# Designing a minibinder for a Bacillota GatB/YqeY domain-containing protein

Target sequence: MILEQLKEKMKESMKAKDKFTLTTVRMTINKLQQKSKELGRDLNEAEEIDVLTKEVKQRKDAVKMFDREDLIEQYEKEVKIIEQYLPEQMSEEEVMKLVNEKCQAEELSGPQDMGKAMKTIMPLVKGKADGNMVKECVSRVLKG

Starting binder: GEVYEDIPPEELEEMSDEILELFEEEGVLTEEEEEELIDLFVDAMMGSVVALRRLRRLIRKLMRRIQ

Structure prediction before any mutation:
């Protein structure tokens, strides 16, 4: 669970006197707790990933709007810290490569095989790629 | 609870830096007590009222060693 990893990182950061990391991790934990409060229950790992992904995206988008180098550098450091707790994301190019390989290996082609293809591909990319993007990649490969 | 003040997490974070530095400089902090302080600060920053109460007691105990 990401929440437990972040809690441990807070302790490590305090021992190391790393104020910047401590602040970043505390704020990330706060976002997880806000979401948990909204749902009225603990988050599962997929929900934790969604929260952290949103925090990363917001910072990357904000950096595009800033002129101040100190704010850009700060947000980029925060993104680097938060991303350590996310699974490595696949690019569209990497997903296309995987989909091509699996569809060839399973001899899948044409739109009638969409269900079979998704059953094969989705377990391999879960949490690593956007579901709509994966579906688009599969559709493109099956059309062939 | 309603009897104890809620201290914002950002204030607890700043206090942790100042208090740990003070106790380290005064030489009143064992490794075990440092770990306990850190654990209590983390739990208090995450919203634990029990941890905040215990934190206050431990800080008072350590302050007496300075005096």
């Amino acid at each position: 669970m990401i929440l437990e990893q972040l809690k441990e990182k807070m302790k490590e950061s305090m021992k190391a006197k790393d104020k910047f990391t401590l602040t970043t991790v505390r704020m990330t934990i706060n976002k997880l707790q806000q979401k948990s409060k909204e749902l009225g229950r603990d988050l599962n790992e997929a929900e934790e990933i969604d929260v952290l992904t949103k925090e990363v995206k917001q910072r990357k988008d904000a950096v595009k709007m800033f002129d101040r180098e100190d704010l850009i550098e700060q947000y980029e450091k925060e993104v680097k810290i938060i991303e350590q707790y996310l699974p490595e994301q696949m690019s569209e190019e990497e997903v296309m490569k995987l989909v091509n390989e699996k569809c060839q290996a399973e001899e899948l082609s044409g739109p009638q095989d969409m269900g079979k293809a998704m059953k094969t591909i989705m377990p391999l990319v879960k949490g690593k790629a956007d579901g709509n993007m994966v579906k688009e990649c599969v559709s493109r490969v099956l059309k062939g | 609870g309603e009897v104890y003040e809620d201290i914002p997490p950002e204030e607890l974070e700043e206090m942790s830096d100042e208090i740990l530095e003070l106790f380290e400089e005064e030489g009143v902090l064992t490794e075990e007590e440092e770990e306990e302080l850190i654990d209590l600060f983390v739990d208090a920053m995450m919203g634990s009222v029990v941890a905040l109460r215990r934190l206050r007691r431990l800080i008072r105990k350590l302050m007496r060693r300075i005096q």

All structures and binding effects here are computed predictions, not measurements.

## 1. S16→L

The mutation S16→L, in the binder's first helix, is expected to reduce affinity sharply. Serine only grazes target M14, and with leucine no reliable binding mode emerges. There may be too little room for a larger side chain, so the starting design remains the current lead.

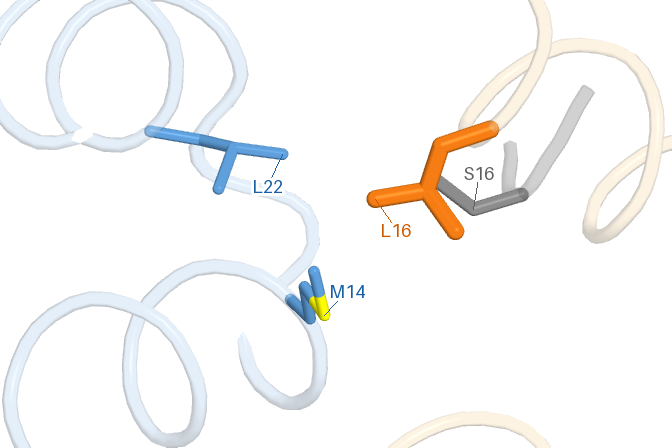
S16→L near target M14 and L22, with the old side chain gray, the new one orange and target residues blue. In every panel, a dashed line is a polar contact in that particular model; the text goes by what most predictions agree on, which may be fewer bonds.

## 2. L20→H

With L20→H in helix 1, computed binding goes down. Leucine lightly touches target M14, whereas histidine lies against target loop residue K17. The binder shifts, bringing its I19 onto M14 but pulling its E13 off target L22 and T23. Those losses may explain the decline, and leucine stays.

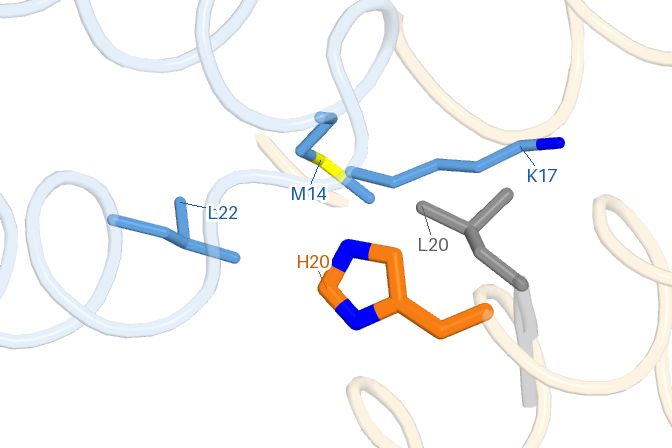
L20→H with target M14, K17 and L22, the old binder overlaid on the new pose.

## 3. V42→Y

The modelled interaction gets much weaker with V42→Y in helix 2. Valine nestles among target K7, M10 and K11, while the tyrosine variant cannot be placed with confidence. The ring probably does not fit against this target helix, and the step is dropped.

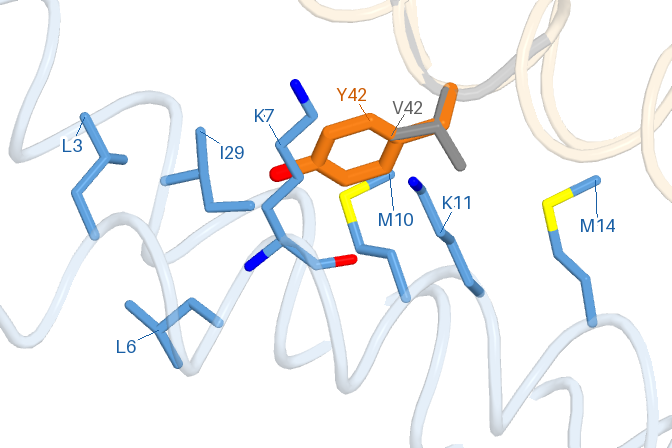
V42→Y near target K7, M10 and K11, the variant overlaid on the earlier pose.

## 4. E10→R and E13→W

Together, E10→R and E13→W in helix 1 are expected to reduce affinity. Position 10 trades a faint contact with target R26 for equally faint ones with N30 and Q33. Tryptophan rests on target M10 and R26, giving up glutamate's R26 salt bridge, T23 hydrogen bond and L22 contact. Binder M46 also loses its backbone hydrogen bond to target Q33. Neither mutation can be blamed alone, and neither is kept.

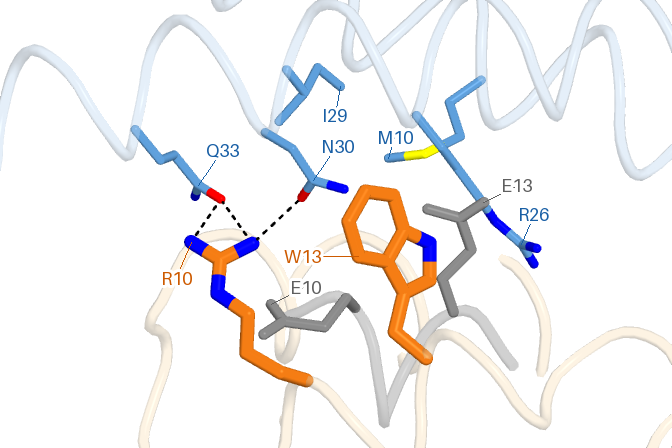
E10→R and E13→W with target M10, R26, N30 and Q33, the old binder overlaid on the new pose.

## 5. E10→A and M46→D

Computed binding drops when E10→A in helix 1 accompanies M46→D in helix 2. Alanine makes no lasting contact. Aspartate pairs with target K7, but methionine's packing against L3, K7 and I29 and its backbone bond to Q33 disappear. The binder moves, gaining contacts elsewhere while its E13 leaves target L22 and T23. A salt bridge may be a poor substitute for nonpolar packing, though the mutations are not separated. The current lead stands.

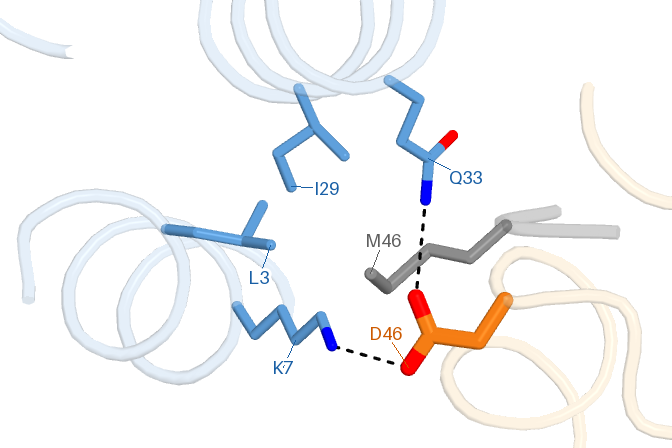
M46→D with target L3, K7, I29 and Q33.

## 6. S16→R and M46→K

Combining S16→R in helix 1 with M46→K in helix 2 makes the modelled interaction far weaker. No dependable pose is found. Arginine may crowd target M14, as leucine seemed to, and lysine would bring positive charge beside target K7. Either could be responsible, and both are discarded.

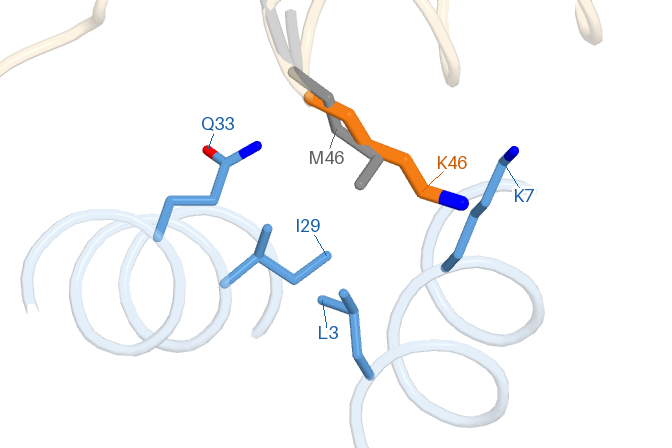
M46→K near target L3, K7, I29 and Q33, the variant overlaid on the earlier pose.

## 7. I38→W

I38→W in helix 2 is expected to reduce affinity greatly. Isoleucine fits between target K11, M14 and K15, but with tryptophan the binder's placement becomes uncertain. The indole is probably too big for the space, so isoleucine is retained.

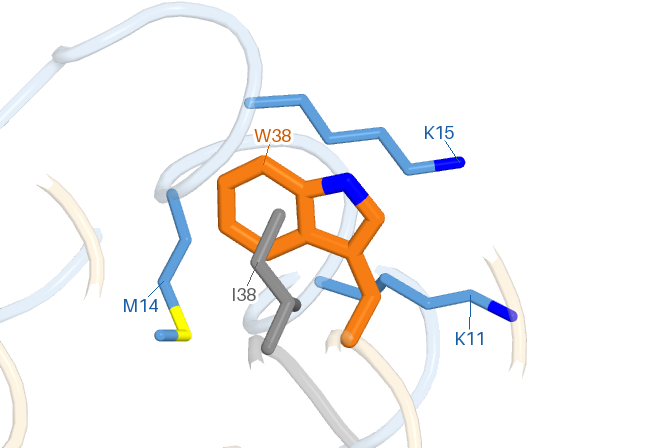
I38→W with target K11, M14 and K15.

## 8. E13→I and D39→E

Computed binding holds about level with E13→I in helix 1 and D39→E in helix 2. Isoleucine keeps only a packing contact with target R26, while the longer acid at 39 preserves the salt bridge to target K11 and also lies against it. A loss and a gain may cancel, or both may be minor. The pair is not adopted.

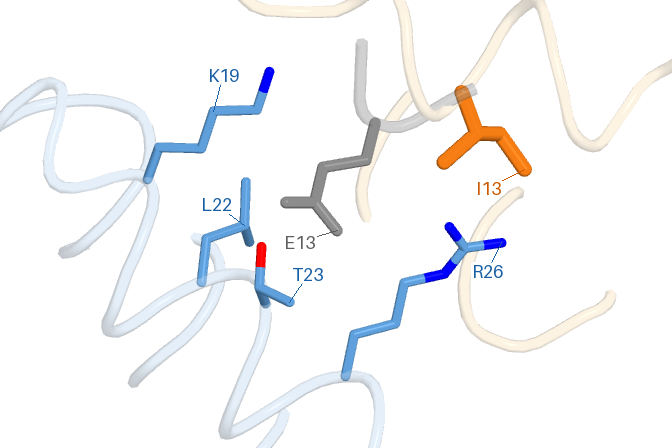
E13→I with target K19, L22, T23 and R26.

## 9. V42→A

V42→A in helix 2 leaves predicted affinity essentially unchanged. Alanine still touches target K11 but no longer reaches K7 or M10, and binder M45 gains a contact with target M14. Read alongside step 3, this suggests that the site tolerates a smaller side chain more readily than a larger one. The current lead keeps valine.

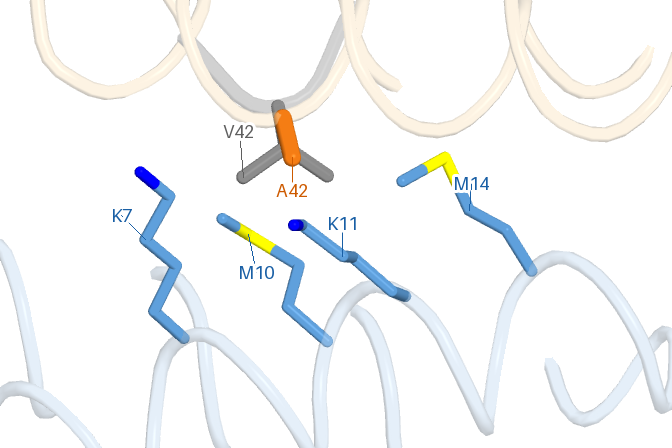
V42→A with target K7, M10, K11 and M14.

## 10. E21→S

E21→S in helix 1 is expected to enhance affinity. Glutamate has no persistent partner on the target, and serine merely brushes target K17, so the contacts do not explain the gain. This variant becomes the current lead.

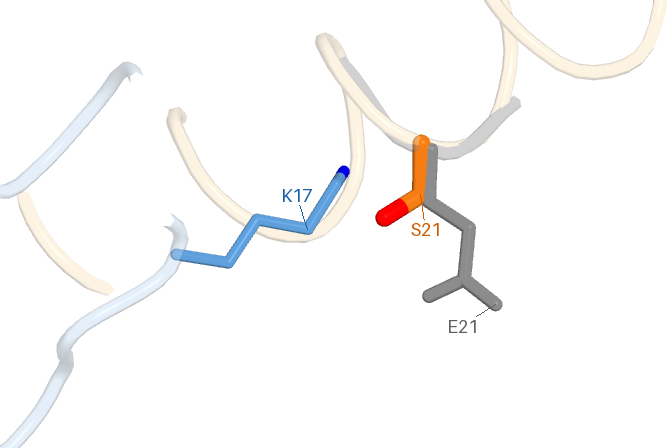
E21→S beside target K17.

## 11. E13→D

With E13→D in helix 1, computed binding goes up. The shorter acid gives up glutamate's packing and its hydrogen bond to target T23, but forms salt bridges with both K19 and R26 of the target. The binder resettles: its I19 and L20 meet target M14 and its D6 pairs with target K37, while its E24 and D43 lose their salt bridges. The gain may come from the new charge pairing, the new seating or both. D13 joins the current lead.

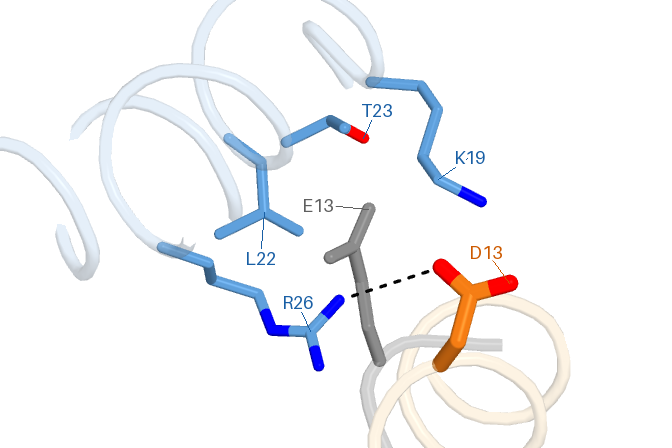
E13→D with target K19, L22, T23 and R26.

## 12. L20→W and I38→W

The modelled interaction weakens drastically with L20→W in helix 1 plus I38→W in helix 2. Both original residues touch target M14, and the double tryptophan variant has no trustworthy pose. I38→W was damaging alone in step 7, so this says little about W20. Neither is carried forward.

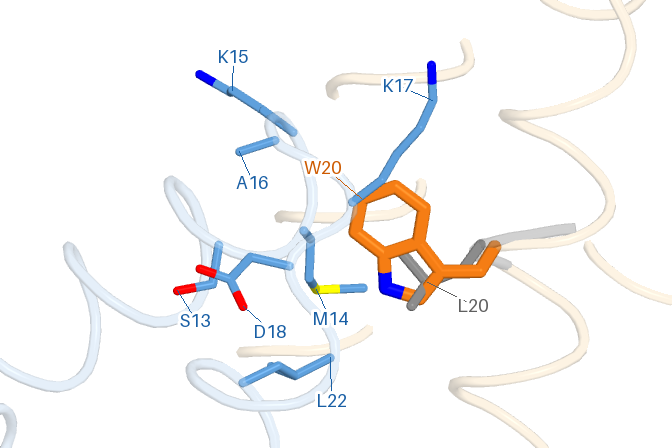
L20→W near target M14, K17 and L22, the variant overlaid on the earlier pose.

## 13. F23→L and E35→V

F23→L in helix 1 and E35→V in helix 2 make little difference to computed binding. Leucine keeps phenylalanine's contact with target M14 but not with K17, and valine forfeits the salt bridge to target K15. Both lost contacts appear dispensable, and the current lead is unchanged.

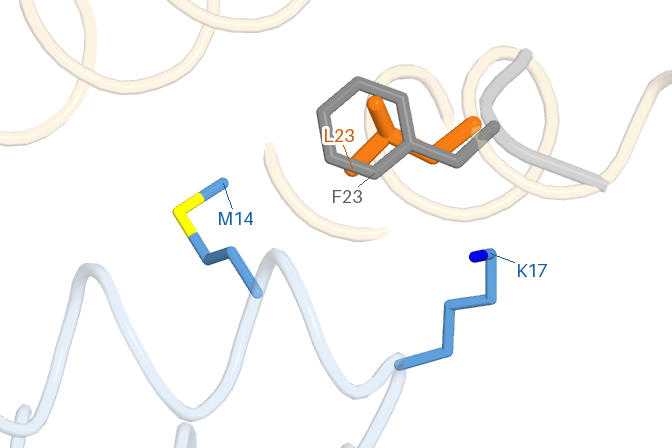
F23→L with target M14 and K17.

## 14. D17→I

The modelled interaction stays about as strong with D17→I in helix 1. Aspartate's salt bridge to target K19 gives way to packing across target K17, D18, K19 and L22. As the pose adjusts, binder D13 gains a hydrogen bond to target T23, while binder D6 and I19 lose their partners. The exchange seems even, and this step is not kept.

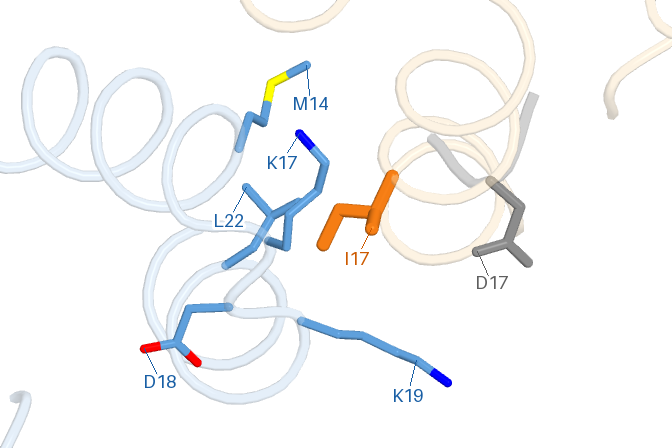
D17→I with target K17, D18, K19 and L22, the old binder overlaid on the new pose.

## 15. I19→W and F41→R

Computed binding falls steeply with I19→W in helix 1 and F41→R in helix 2. Tryptophan loses isoleucine's contact with target M14. Arginine keeps M14 but not phenylalanine's contacts with target M10 and R26, and the displaced binder also lifts its L20 off M14. A positive charge plausibly suits this nonpolar patch beside R26 poorly, but the two effects cannot be separated. Both mutations are rejected.

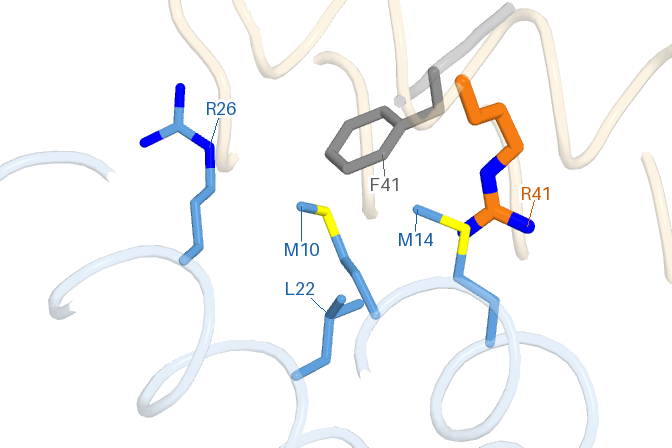
F41→R with target M10, M14, L22 and R26.

## 16. M45→Y

M45→Y in helix 2 is expected to reduce affinity substantially. Like methionine, tyrosine lies against target M10, R26 and I29. It adds hydrogen bonds to target N30 and the R26 backbone, while losing the backbone bond to Q33. The contacts alone do not account for so large a drop, though a rigid ring may fit less comfortably than a flexible chain. Methionine stays.

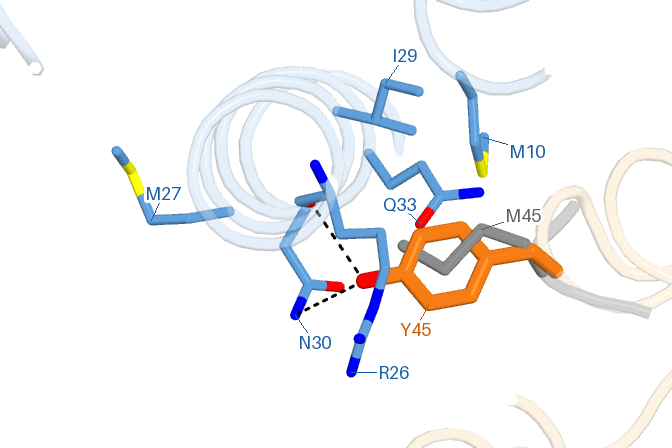
M45→Y with target M10, R26, I29, N30 and Q33.

## 17. I38→V

After I38→V in helix 2, computed binding is about the same. Valine reaches the same target residues, K11, M14 and K15, and binder M46 picks up a contact with target Q33. A compact branched side chain apparently suffices here. The current lead retains isoleucine.

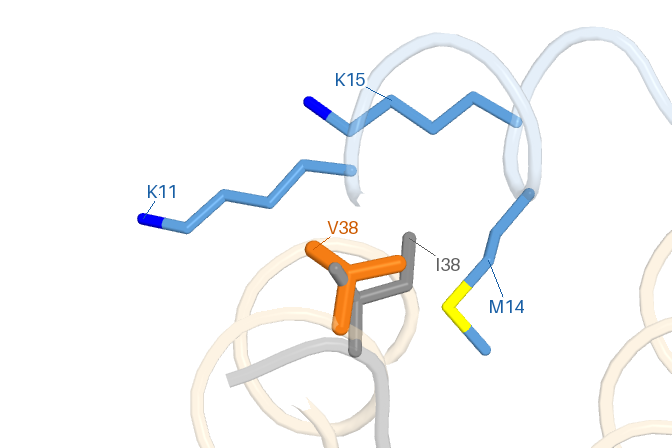
I38→V with target K11, M14 and K15.

## 18. D6→H

D6→H, in the loop before helix 1, has no clear effect on predicted affinity. Histidine loses the salt bridge to target K37 and finds no stable replacement, which suggests that this peripheral pair contributes little. The mutation is set aside.

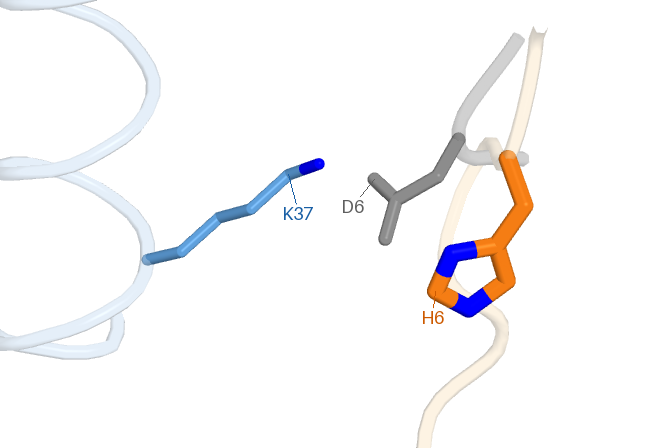
D6→H near target K37.

## 19. D17→I and I19→Y

With D17→I and I19→Y, both in helix 1, the modelled interaction gets stronger. Isoleucine swaps the salt bridge to target K19 for packing against K17, K19 and L22, while tyrosine leaves target M14 and makes no steady contact. The binder shifts so that its P9 meets target R26 and its D13 touches L22 and hydrogen bonds to T23. Since D17→I alone was neutral, Y19 seems to matter in this combination, perhaps indirectly through the pose. Both mutations enter the current lead.

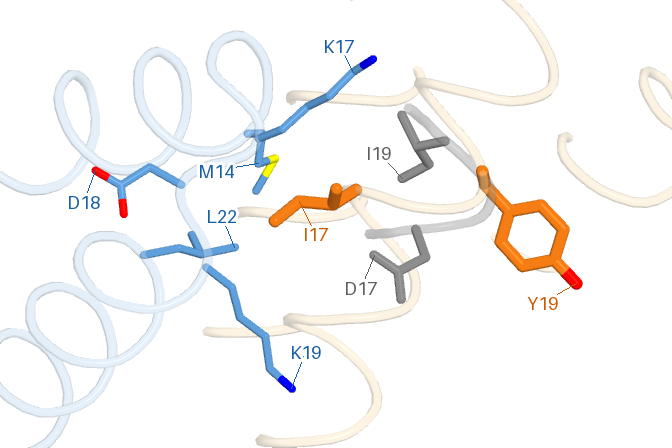
D17→I and I19→Y with target M14, K17, K19 and L22, the old binder overlaid on the new pose.

## What the predictions favor

The best design carries E13→D, D17→I, I19→Y and E21→S. Its interface is modelled with confidence, and it is expected to bind far more strongly than the starting binder.

Final binder: GEVYEDIPPEELDEMSIEYLSLFEEEGVLTEEEEEELIDLFVDAMMGSVVALRRLRRLIRKLMRRIQ

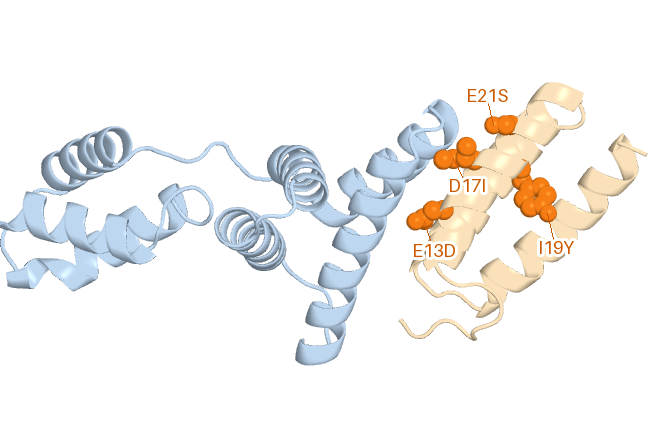
The final complex, with the target pale blue, the binder pale orange and side chains that differ from the start as orange spheres.

The predictions favor close nonpolar packing over target M10, M14, L22 and I29. On binder helix 2, that means compact side chains at 38 (isoleucine or valine) and 42 (valine or alanine), with F41, M45 and M46 retained. On helix 1, a small S16 and an aliphatic L20 cover target M14.

Around this core the target is rich in positive charge. Aspartate is the favored residue at binder position 13, where it ends up engaging target R26 and T23. Binder E14, E35 and D39 pair with target K19, K15 and K11, although salt bridges from positions 6, 17 and 35 appear expendable. Serine at 21 and the I17 and Y19 combination also raise computed binding, for reasons the contacts only partly reveal.

Avoid enlarging binder position 16, placing large aromatics at 38, 42 or 45, or putting histidine at 20. Charged residues at 41 and 46 also look unfavorable, though they were tried only alongside other mutations.